The target is the flagellar assembly factor FliW from Mesoaciditogaceae.

Target sequence: MIFETKIGSYDIKEESIFKFAEGIPGFENLKRFAVLSRADTEPIKWFVSLEDKNVALPIIDPWLIFKDYSFTLNEEMLKRIENPKRENVLIFCVIDLHRPNVTVNLMAPIVINIEKGIGSQIIVEGTKYTSRHSVKV

Starting nanobody (VHH), numbered sequentially along the chain: QVQLVESGGGLVQAGGSLRLSCGASGTTFRFNVLGWYRQASGKQRELVASITIDGSTNYADSVKGRFTISRDNAKNTVYLQMNSLKPEDTAVYYCKAILLLRGVRLVYWGQGTQVTVSS

Predicted structure:
């Protein structure tokens, strides 16, 4: 199906569309997002709202940059996404590409159950991570 | 969907025995850690016993020598043998399982089974 997004018009396939029942922090009213890939920005992906075409966030697999990144998905967090099988869990973090410093929000990963097409952005507590974790060149 | 289901709870006289079981569905992976926790009315959930995939066990001091945790990796099941039960053991008993995904600990809980020990 063709959607207008902040990064253009795309034929977005159903398996790339995810429901966020509580939205995400800062966009609590936006419930439907797609994860889009662009060849010119790989490995950065795009987390785009299907309800507000002005909302698109660059995201990355955090282990591409931070090999030791770790956290716990507790009972409440996993139930929110219907207790996915391990192989059905995807994890991304929002990346801020503004110069002079590139940062990654390691405090608030986006967690997706690809089998059910649902996700949540969670806050990982009890860790040293920040919302603006610097990327070393 | 990963699901943990406890069984074997119920009402028992002090000094009696119960065996709890917790089976898992919705995964083919062996859990890295399996455990039993309990929550008495008005108290926080506390560890009772845990067992790793390699068979290493850990017990709360209050249950050592009375309770035995074991696991069957082929059935993806954990057991708690509870002997010499006391009224203080009355609680909802929860099964807990942990899978590792890269640096993420995926923590799953069962719905709980009531154990009531009458004096």
């Amino acid at each position: 199906m063709i959607f207008e997004t902040k990064i253009g018009s795309y034929d977005i396939k159903e398996e790339s569309i995810f429901k966020f029942a509580e939205g995400i922090p800062g966009f609590e009213n936006l419930k439907r997002f797609a994860v889009l890939s662009r060849a010119d920005t790989e490995p950065i992906k795009w987390f785009v709202s299907l309800e507000d075409k002005n909302v698109a966030l660059p995201i990355i697999d955090p282990w591409l940059i931070f090999k030791d990144y770790s956290f716990t998905l507790n009972e409440e967090m996993l139930k929110r996404i219907e207790n996915p099988k391990r192989e059905n869990v995807l994890i991304f973090c929002v990346i801020d590409l503004h110069r002079p410093n590139v940062t990654v929000n390691l405090m608030a990963p986006i967690v997706i159950n690809i089998e059910k097409g649902i996700g949540s952005q969670i806050i990982v507590e009890g860790t040293k991570y920040t919302s603006r974790h610097s990327v070393k060149v | 969907q990963v699901q943990l289901v406890e069984s074997g709870g119920g009402l028992v006289q002090a000094g009696g025995s119960l065996r709890l079981s917790c089976g898992a569905s919705g995964t083919t992976f062996r859990f890295n850690v399996l455990g039993w926790y309990r929550q008495a009315s008005g108290k926080q959930r506390e560890l009772v016993a845990s067992i790793t995939i390699d068979g290493s066990t850990n017990y709360a001091d209050s249950v050592k020598g009375r309770f035995t945790i074991s696991r069957d990796n082929a059935k993806n099941t954990v057991y708690l043998q509870m002997n010499s039960l006391k009224p203080e053991d009355t609680a909802v008993y929860y099964c807990k399982a942990i899978l590792l995904l890269r640096g993420v600990r995926l923590v799953y809980w069962g719905q709980g089974t009531q154990v009531t020990v009458s004096s």

All structures and effects on binding described here are computed rather than measured, resting on a prediction model's assessment of the interface.

The first step introduces p.Leu101Glu, p.Arg105Lys and p.Val107Glu into the binder's CDR3, and the result is expected to be a stronger binder. Glu101 gives up leucine's contact with target Val89, but stays against target Arg86 and adds a backbone hydrogen bond to it. Positions 105 and 107 keep their main-chain pairing with the target strand from Phe71 to Leu73, and Glu107 now also touches Thr72 on that strand. Elsewhere, binder Phe29 and Leu100 lose contact with target Arg86, while binder Arg102 leaves its salt bridge with target Asp61 to lie beside that arginine. An acidic residue may suit this positively charged corner, although no substitution can be credited alone. All three are carried forward into the reference, the best design so far.

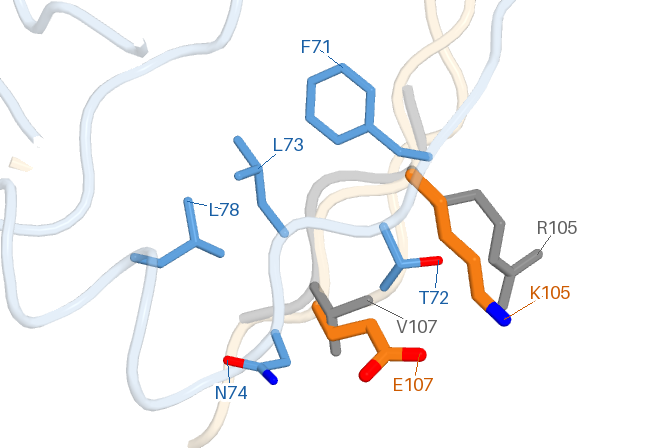
The p.Val107Glu and p.Arg105Lys substitutions beside target Phe71, Thr72, Leu73, Asn74 and Leu78, with old side chains gray, new ones orange and target residues blue. Each close-up shows one of several predicted models, with close polar atoms joined by dashes; the text follows the consensus of the predictions, so the two can differ.

The second step, p.Arg30Ser in CDR1, is expected to give a weaker binder than the reference. Neither the long, charged arginine nor the small serine holds a steady contact with FliW, so the contacts do not explain the loss. The binder keeps Arg30.

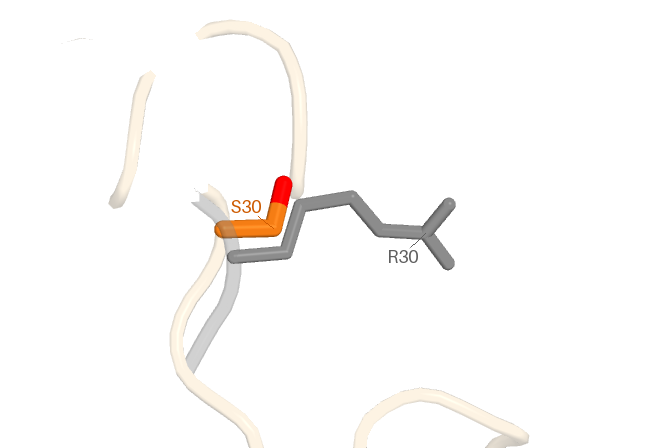
The p.Arg30Ser substitution, with no target residue near enough to draw.

With p.Leu106Tyr in CDR3, the design is expected to bind about as strongly as the reference. Leucine rests against target Leu73, Leu78 and Arg86; tyrosine keeps these partners and reaches target Val89 as well. Binder Leu99 meets target Arg86, and salt bridges join binder Glu101 to target Arg86 and binder Arg102 to target Asp61. The site apparently has room for a ring, but the added contacts bring no predicted advantage, and leucine stays.

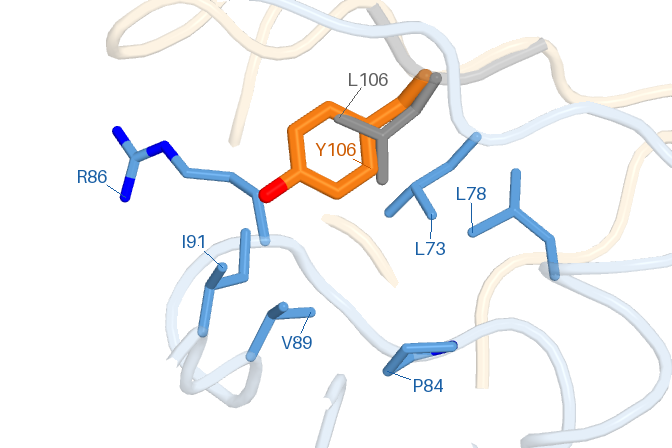
The p.Leu106Tyr substitution among target Leu73, Leu78, Pro84, Arg86, Val89 and Ile91.

Combining p.Gly103Ser, p.Lys105Met and p.Leu106Phe in CDR3 is expected to make a weaker binder. The backbone pairing survives, Ser103 adds a contact with target Ser70, and Met105 lies against target Thr72 as lysine does. Phe106 extends to target Val89. Since the similar tyrosine is tolerated, the cost may lie in losing glycine's flexibility or lysine's charge, though this step cannot separate the three changes. The reference stands.

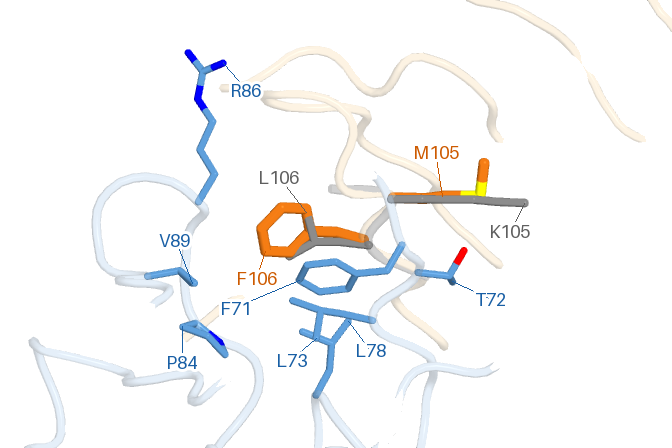
The p.Leu106Phe and p.Lys105Met substitutions with target Phe71, Thr72, Leu73, Leu78, Arg86 and Val89.

The fifth step brings together p.Arg102Gln, p.Lys105Ala and p.Glu107Met, and a much weaker binder is expected. In the reference, binder Arg102 lies against target Arg86, while Lys105 and Glu107 of the binder both touch target Thr72. The variant cannot be placed reliably on FliW, so its contacts are unknown. Removing three charges from CDR3 may disturb the way the loop presents its backbone. None of the changes is kept.

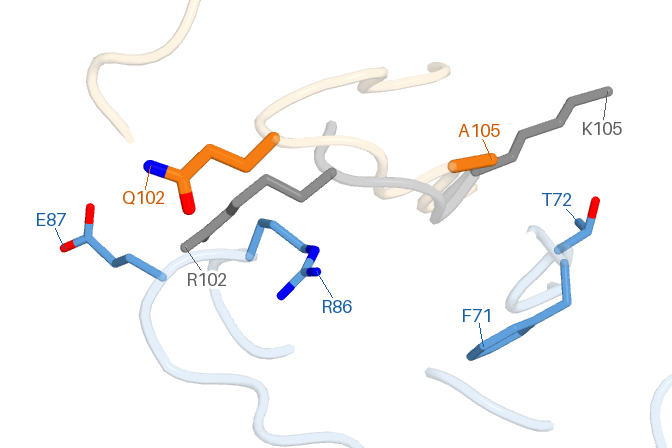
The p.Arg102Gln and p.Lys105Ala substitutions laid onto the reference pose, near target Phe71, Thr72, Arg86 and Glu87.

A variant with p.Gly26Ser in CDR1 and p.Val104Glu and p.Tyr108Leu in CDR3 is expected to be a far weaker binder. Binder Gly26 only grazes target Lys85, but Val104 nestles among target Trp63, Phe71, Leu73 and Arg86. Binder Tyr108 touches target Leu78 and Asn83 and hydrogen-bonds to the backbone of target Pro84. No dependable complex emerges for the variant, which is set aside. Plausible costs are a carboxylate forced into largely hydrophobic surroundings and the loss of tyrosine's hydrogen bond.

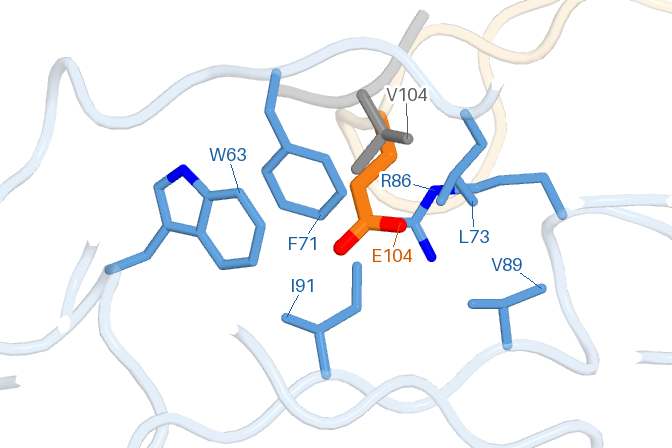
The p.Val104Glu substitution laid onto the reference pose, among target Trp63, Phe71, Leu73, Arg86, Val89 and Ile91.

The seventh step, comprising p.Gly103Asp, p.Leu106Pro and p.Tyr108Ala, is expected to produce a much weaker binder. Its binding geometry is uncertain. In the reference, Gly103 pairs with the backbone of target Phe71, and Leu106 and Tyr108 together cover target Leu78. Proline fits poorly in a regular strand, and alanine offers neither tyrosine's ring nor its hydroxyl, so both pairing and packing could suffer. The reference is unchanged.

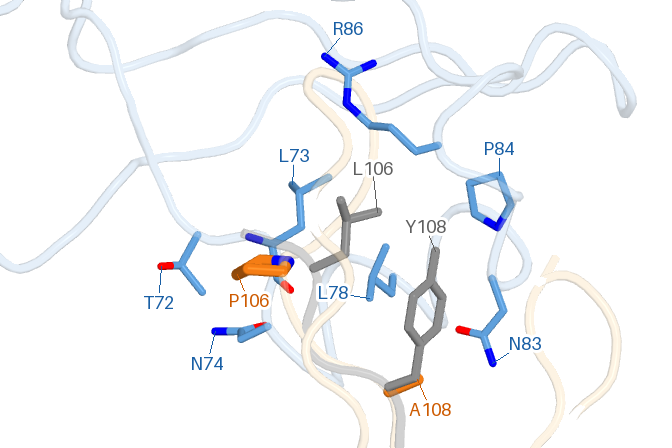
The p.Leu106Pro and p.Tyr108Ala substitutions on the reference pose, with target Thr72, Leu73, Leu78, Asn83, Pro84 and Arg86.

With p.Leu99Gln, p.Arg102Asn and p.Lys105Trp in CDR3, the nanobody is expected to be a far weaker binder. Its Leu99 makes only glancing contact with target Arg86, whereas its Arg102 lies against that residue and its Lys105 against target Thr72. The model settles on no convincing arrangement for the replacements. Asparagine may be too short to substitute for arginine, and tryptophan may be a poor match for lysine's place on the strand. All three are dropped.

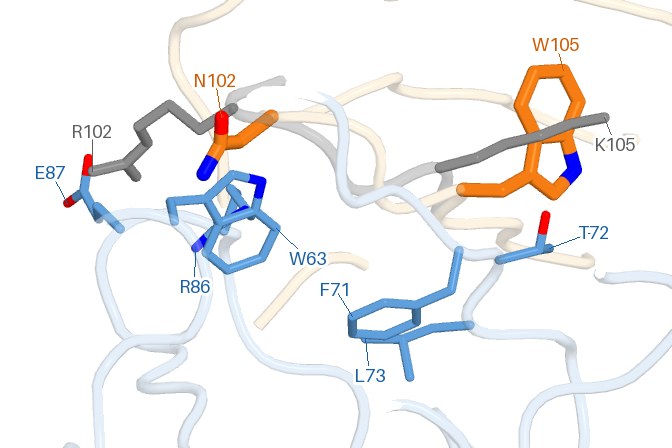
The p.Lys105Trp and p.Arg102Asn substitutions on the reference pose, with target Trp63, Phe71, Thr72, Leu73, Arg86 and Glu87.

The ninth step makes p.Thr28Ser and p.Val33Asp in CDR1 and p.Asn58Glu in CDR2, and is expected to yield a stronger binder. None of these positions touches FliW consistently, before or after. The added negative charge might influence the nanobody's own loops, but the contacts supply no explanation. This variant becomes the reference.

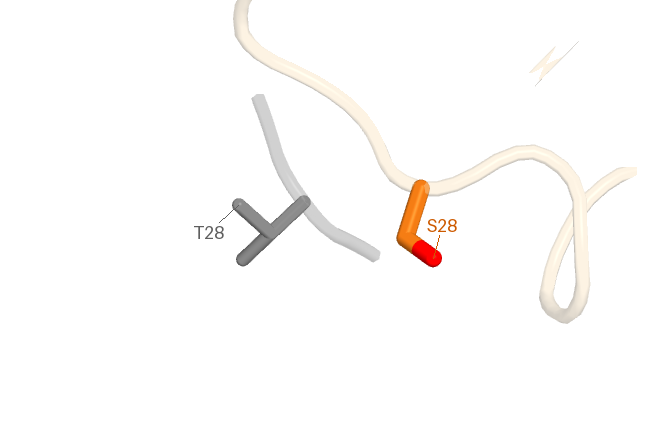
The p.Thr28Ser substitution, with the earlier binder laid onto the new pose and no target residue close enough to draw.

On its own, p.Lys105Leu is expected to make a much weaker binder. Lysine touches target Thr72 while its main chain bonds to target Phe71 and Leu73; with leucine, the complex is no longer predicted with confidence. Leucine could in principle form the same backbone bonds, which points to the side chain. A flexible, charged group probably suits this place beside a polar threonine better than a hydrophobic one. Lysine is retained, and its removal may have contributed to the earlier results with methionine, alanine and tryptophan.

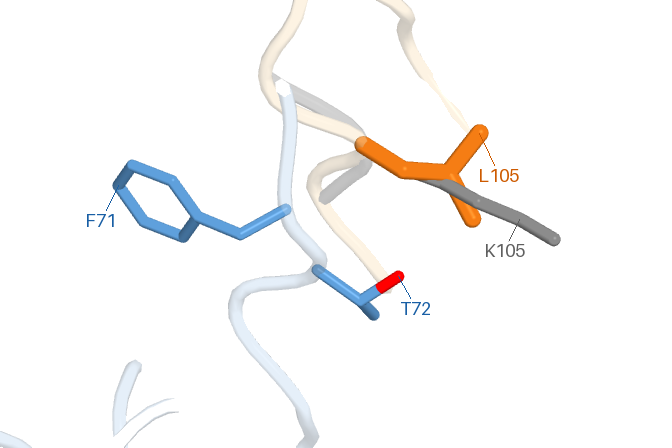
The p.Lys105Leu substitution beside target Phe71 and Thr72.

The eleventh step is p.Ile53Arg in CDR2, and the design is expected to be a stronger binder. A hydrophobic side chain gives way to a charged one, yet neither has a persistent partner on FliW, leaving the gain unexplained by contacts. Arg53 joins the reference.

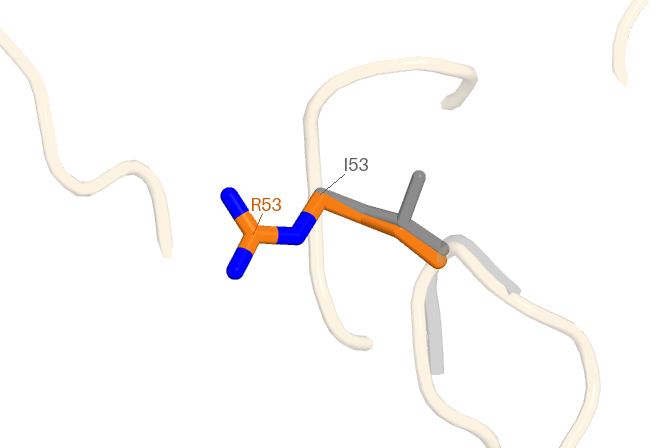
The p.Ile53Arg substitution, with no target residue within drawing range.

Pairing p.Val104Thr with p.Lys105Arg is expected to give a far weaker binder, and the variant has no reliable placement on the target. Threonine is close to valine in shape, but would bring a hydroxyl to the hydrophobic patch of target Trp63, Phe71 and Leu73. Because arginine at 105 supports strand pairing in the starting design, polarity at 104 is the likelier cause, though it is not tested alone. Neither substitution is adopted.

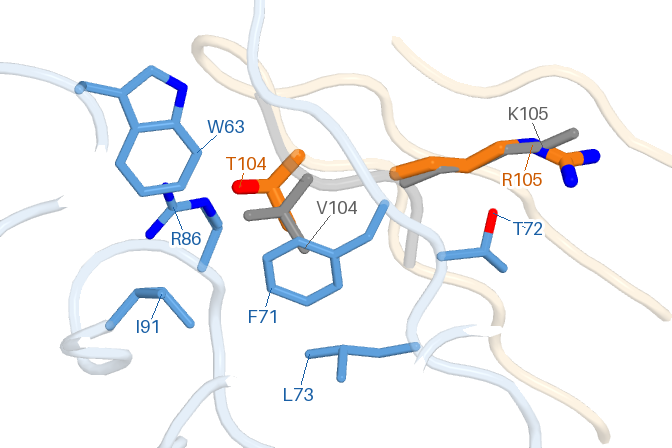
The p.Val104Thr and p.Lys105Arg substitutions on the reference pose, with target Trp63, Phe71, Thr72, Leu73, Arg86 and Ile91.

The thirteenth step applies p.Glu101Leu, p.Lys105Arg and p.Glu107Val, reversing the first, and a much weaker binder is expected. Leu101 regains target Val89 but loses the backbone hydrogen bond with target Arg86. Val107 no longer touches target Thr72, although Arg105 hydrogen-bonds to it. Binder Arg102 gives up its own backbone bond with target Arg86 and returns to target Asp61 and Trp63. The comparison supports the first step's substitutions as a set, and they remain. It also shows that exchanging a close pair of like charges for a salt bridge need not improve a design.

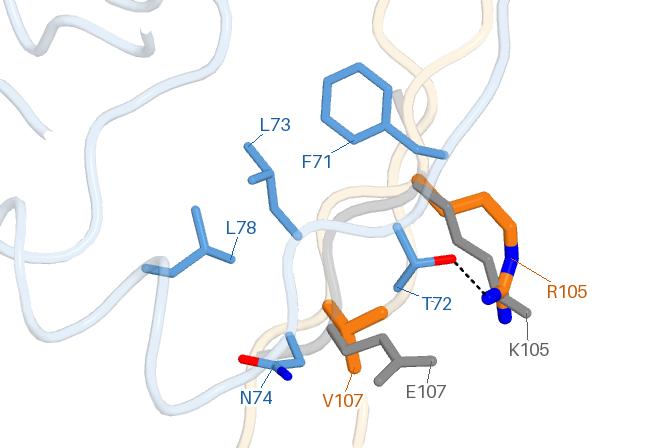
The p.Lys105Arg and p.Glu107Val substitutions beside target Phe71, Thr72, Leu73, Asn74 and Leu78.

A design carrying p.Gly26Ser and p.Leu106Ile is expected to be a far weaker binder. Ser26, like glycine, only brushes target Lys85. Ile106 keeps leucine's contacts with target Leu78 and Arg86 and adds target Leu73, which leucine does not engage in the current reference. However, binder Glu101 and Arg102 both lose their backbone hydrogen bonds with target Arg86. Isoleucine's branching near the main chain may shift CDR3, or serine may constrain CDR1. The reference is kept.

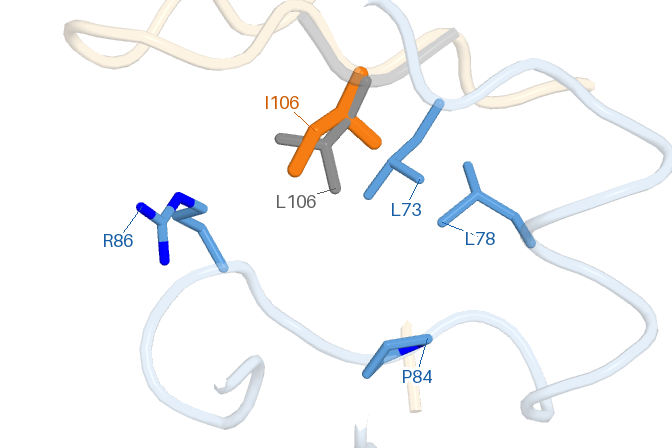
The p.Leu106Ile substitution among target Leu73, Leu78, Pro84 and Arg86.

The fifteenth step combines p.Glu101Asp, p.Gly103Leu and p.Val104Gly, and is expected to result in a much weaker binder. No trustworthy complex is obtained. Glycine at 104 would vacate the patch around target Trp63 and Phe71, leucine at 103 adds bulk where the backbones meet, and aspartate shortens the side chain beside target Arg86. Any of these could contribute, and none is carried forward.

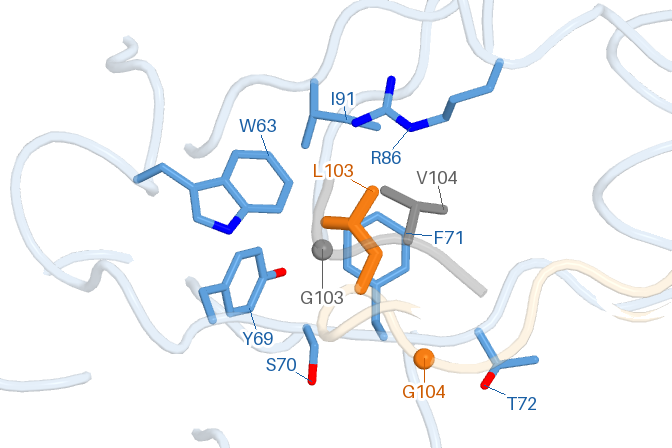
The p.Gly103Leu and p.Val104Gly substitutions on the reference pose, with target Trp63, Tyr69, Ser70, Phe71, Thr72, Arg86 and Ile91.

With p.Arg102Trp and p.Tyr108Trp, the expectation is a far weaker binder, and its position on FliW is left unresolved. The reference sets Arg102 against target Arg86 and Tyr108 against target Leu78, with a hydrogen bond to the backbone of target Pro84. Tryptophan lacks arginine's flexibility and places its hydrogen-bond donor differently from tyrosine, so it may fit poorly at either site. Both original residues stay.

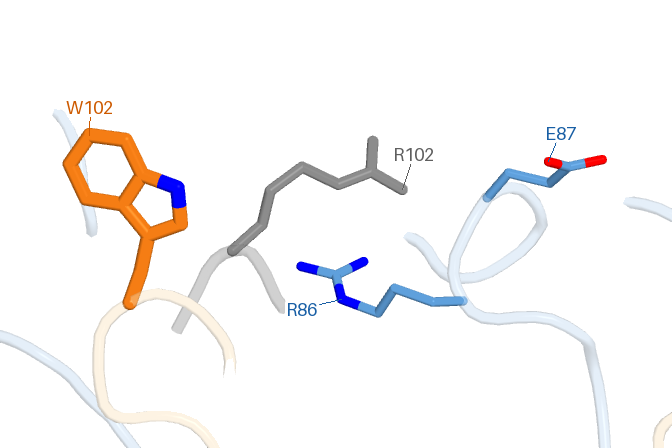
The p.Arg102Trp substitution laid onto the reference pose, beside target Arg86 and Glu87.

The seventeenth step, p.Leu99Trp with p.Lys105Ile, is expected to give a much weaker binder. Trp99 makes fuller contact with target Arg86 than leucine does, and Ile105 preserves the strand pairing and the contact with target Thr72. Yet binder Glu101 and Arg102 lose their backbone bonds with target Arg86, and Arg102 moves to target Asp61 and Trp63. The large ring may displace the loop, while isoleucine may share leucine's drawback at 105. The variant is discarded.

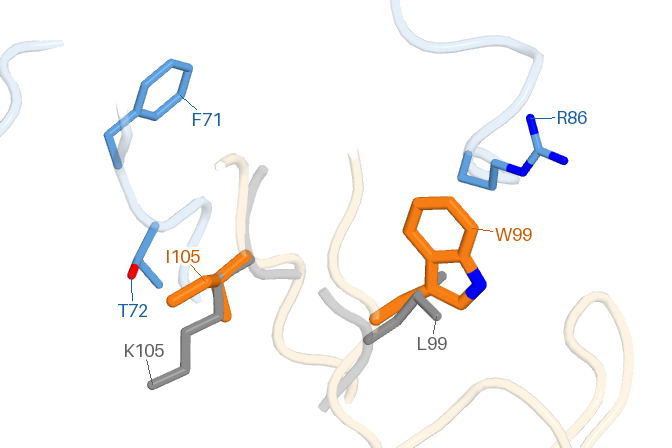
The p.Lys105Ile and p.Leu99Trp substitutions with target Phe71, Thr72 and Arg86.

Together, p.Arg30Ser and p.Phe31Leu in CDR1 are expected to make a stronger binder, and both enter the reference. Neither position has a lasting target contact in either design, so the interface offers no direct reason. The serine is unfavorable alone in the second step, but here both its neighbor and the background sequence differ, so the gain cannot be assigned to Leu31 alone.

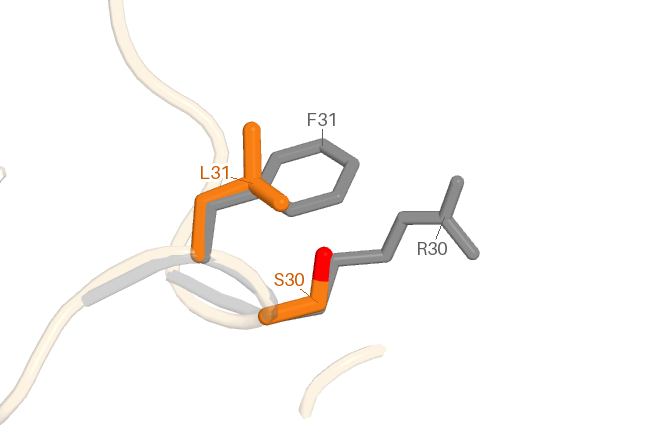
The p.Arg30Ser and p.Phe31Leu substitutions, with no target residue close enough to show.

This design is the best overall and is expected to be a far stronger binder than the starting nanobody. It carries p.Thr28Ser, p.Arg30Ser, p.Phe31Leu, p.Val33Asp, p.Ile53Arg, p.Asn58Glu, p.Leu101Glu, p.Arg105Lys and p.Val107Glu, and its interface is predicted with confidence.

Final sequence: QVQLVESGGGLVQAGGSLRLSCGASGTSFSLNDLGWYRQASGKQRELVASITRDGSTEYADSVKGRFTISRDNAKNTVYLQMNSLKPEDTAVYYCKAILLERGVKLEYWGQGTQVTVSS

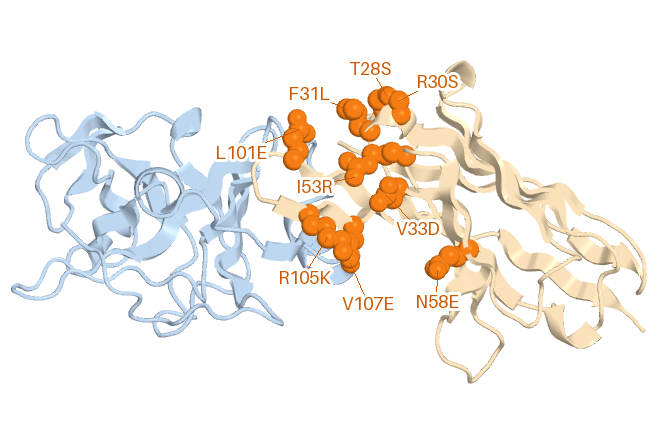
The whole final complex, with the target pale blue, the binder pale orange and side chains that differ from the start as orange spheres.

Against FliW, the predictions favor a CDR3 that pairs its backbone with target Phe71 and Leu73 through binder positions 103, 105 and 107, preferably occupied by glycine, lysine and glutamate. The alternating positions supply hydrophobic packing: Val104 against target Trp63, Phe71 and Leu73, Leu106 (or tyrosine) against target Leu78 and Arg86, and Tyr108 against target Leu78 with a hydrogen bond to target Pro84. Binder Glu101 and Arg102 are favored beside target Arg86, each making a backbone hydrogen bond with it. The framework completes the interface, with Gln1 and Val2 at target Asn83, and Trp109 and a salt-bridging Arg45 at target Glu75.

The predictions disfavor a hydrophobic replacement for binder Lys105, most clearly leucine. Combined substitutions also argue, less directly, against polarity or a missing side chain at 104, proline or isoleucine at 106, and replacement of the binder's Arg102, Gly103 or Tyr108. Extra contacts alone are a poor guide to predicted strength: once this CDR3 is in place, the further gains come from CDR1 and CDR2 substitutions that make no steady contact with the target.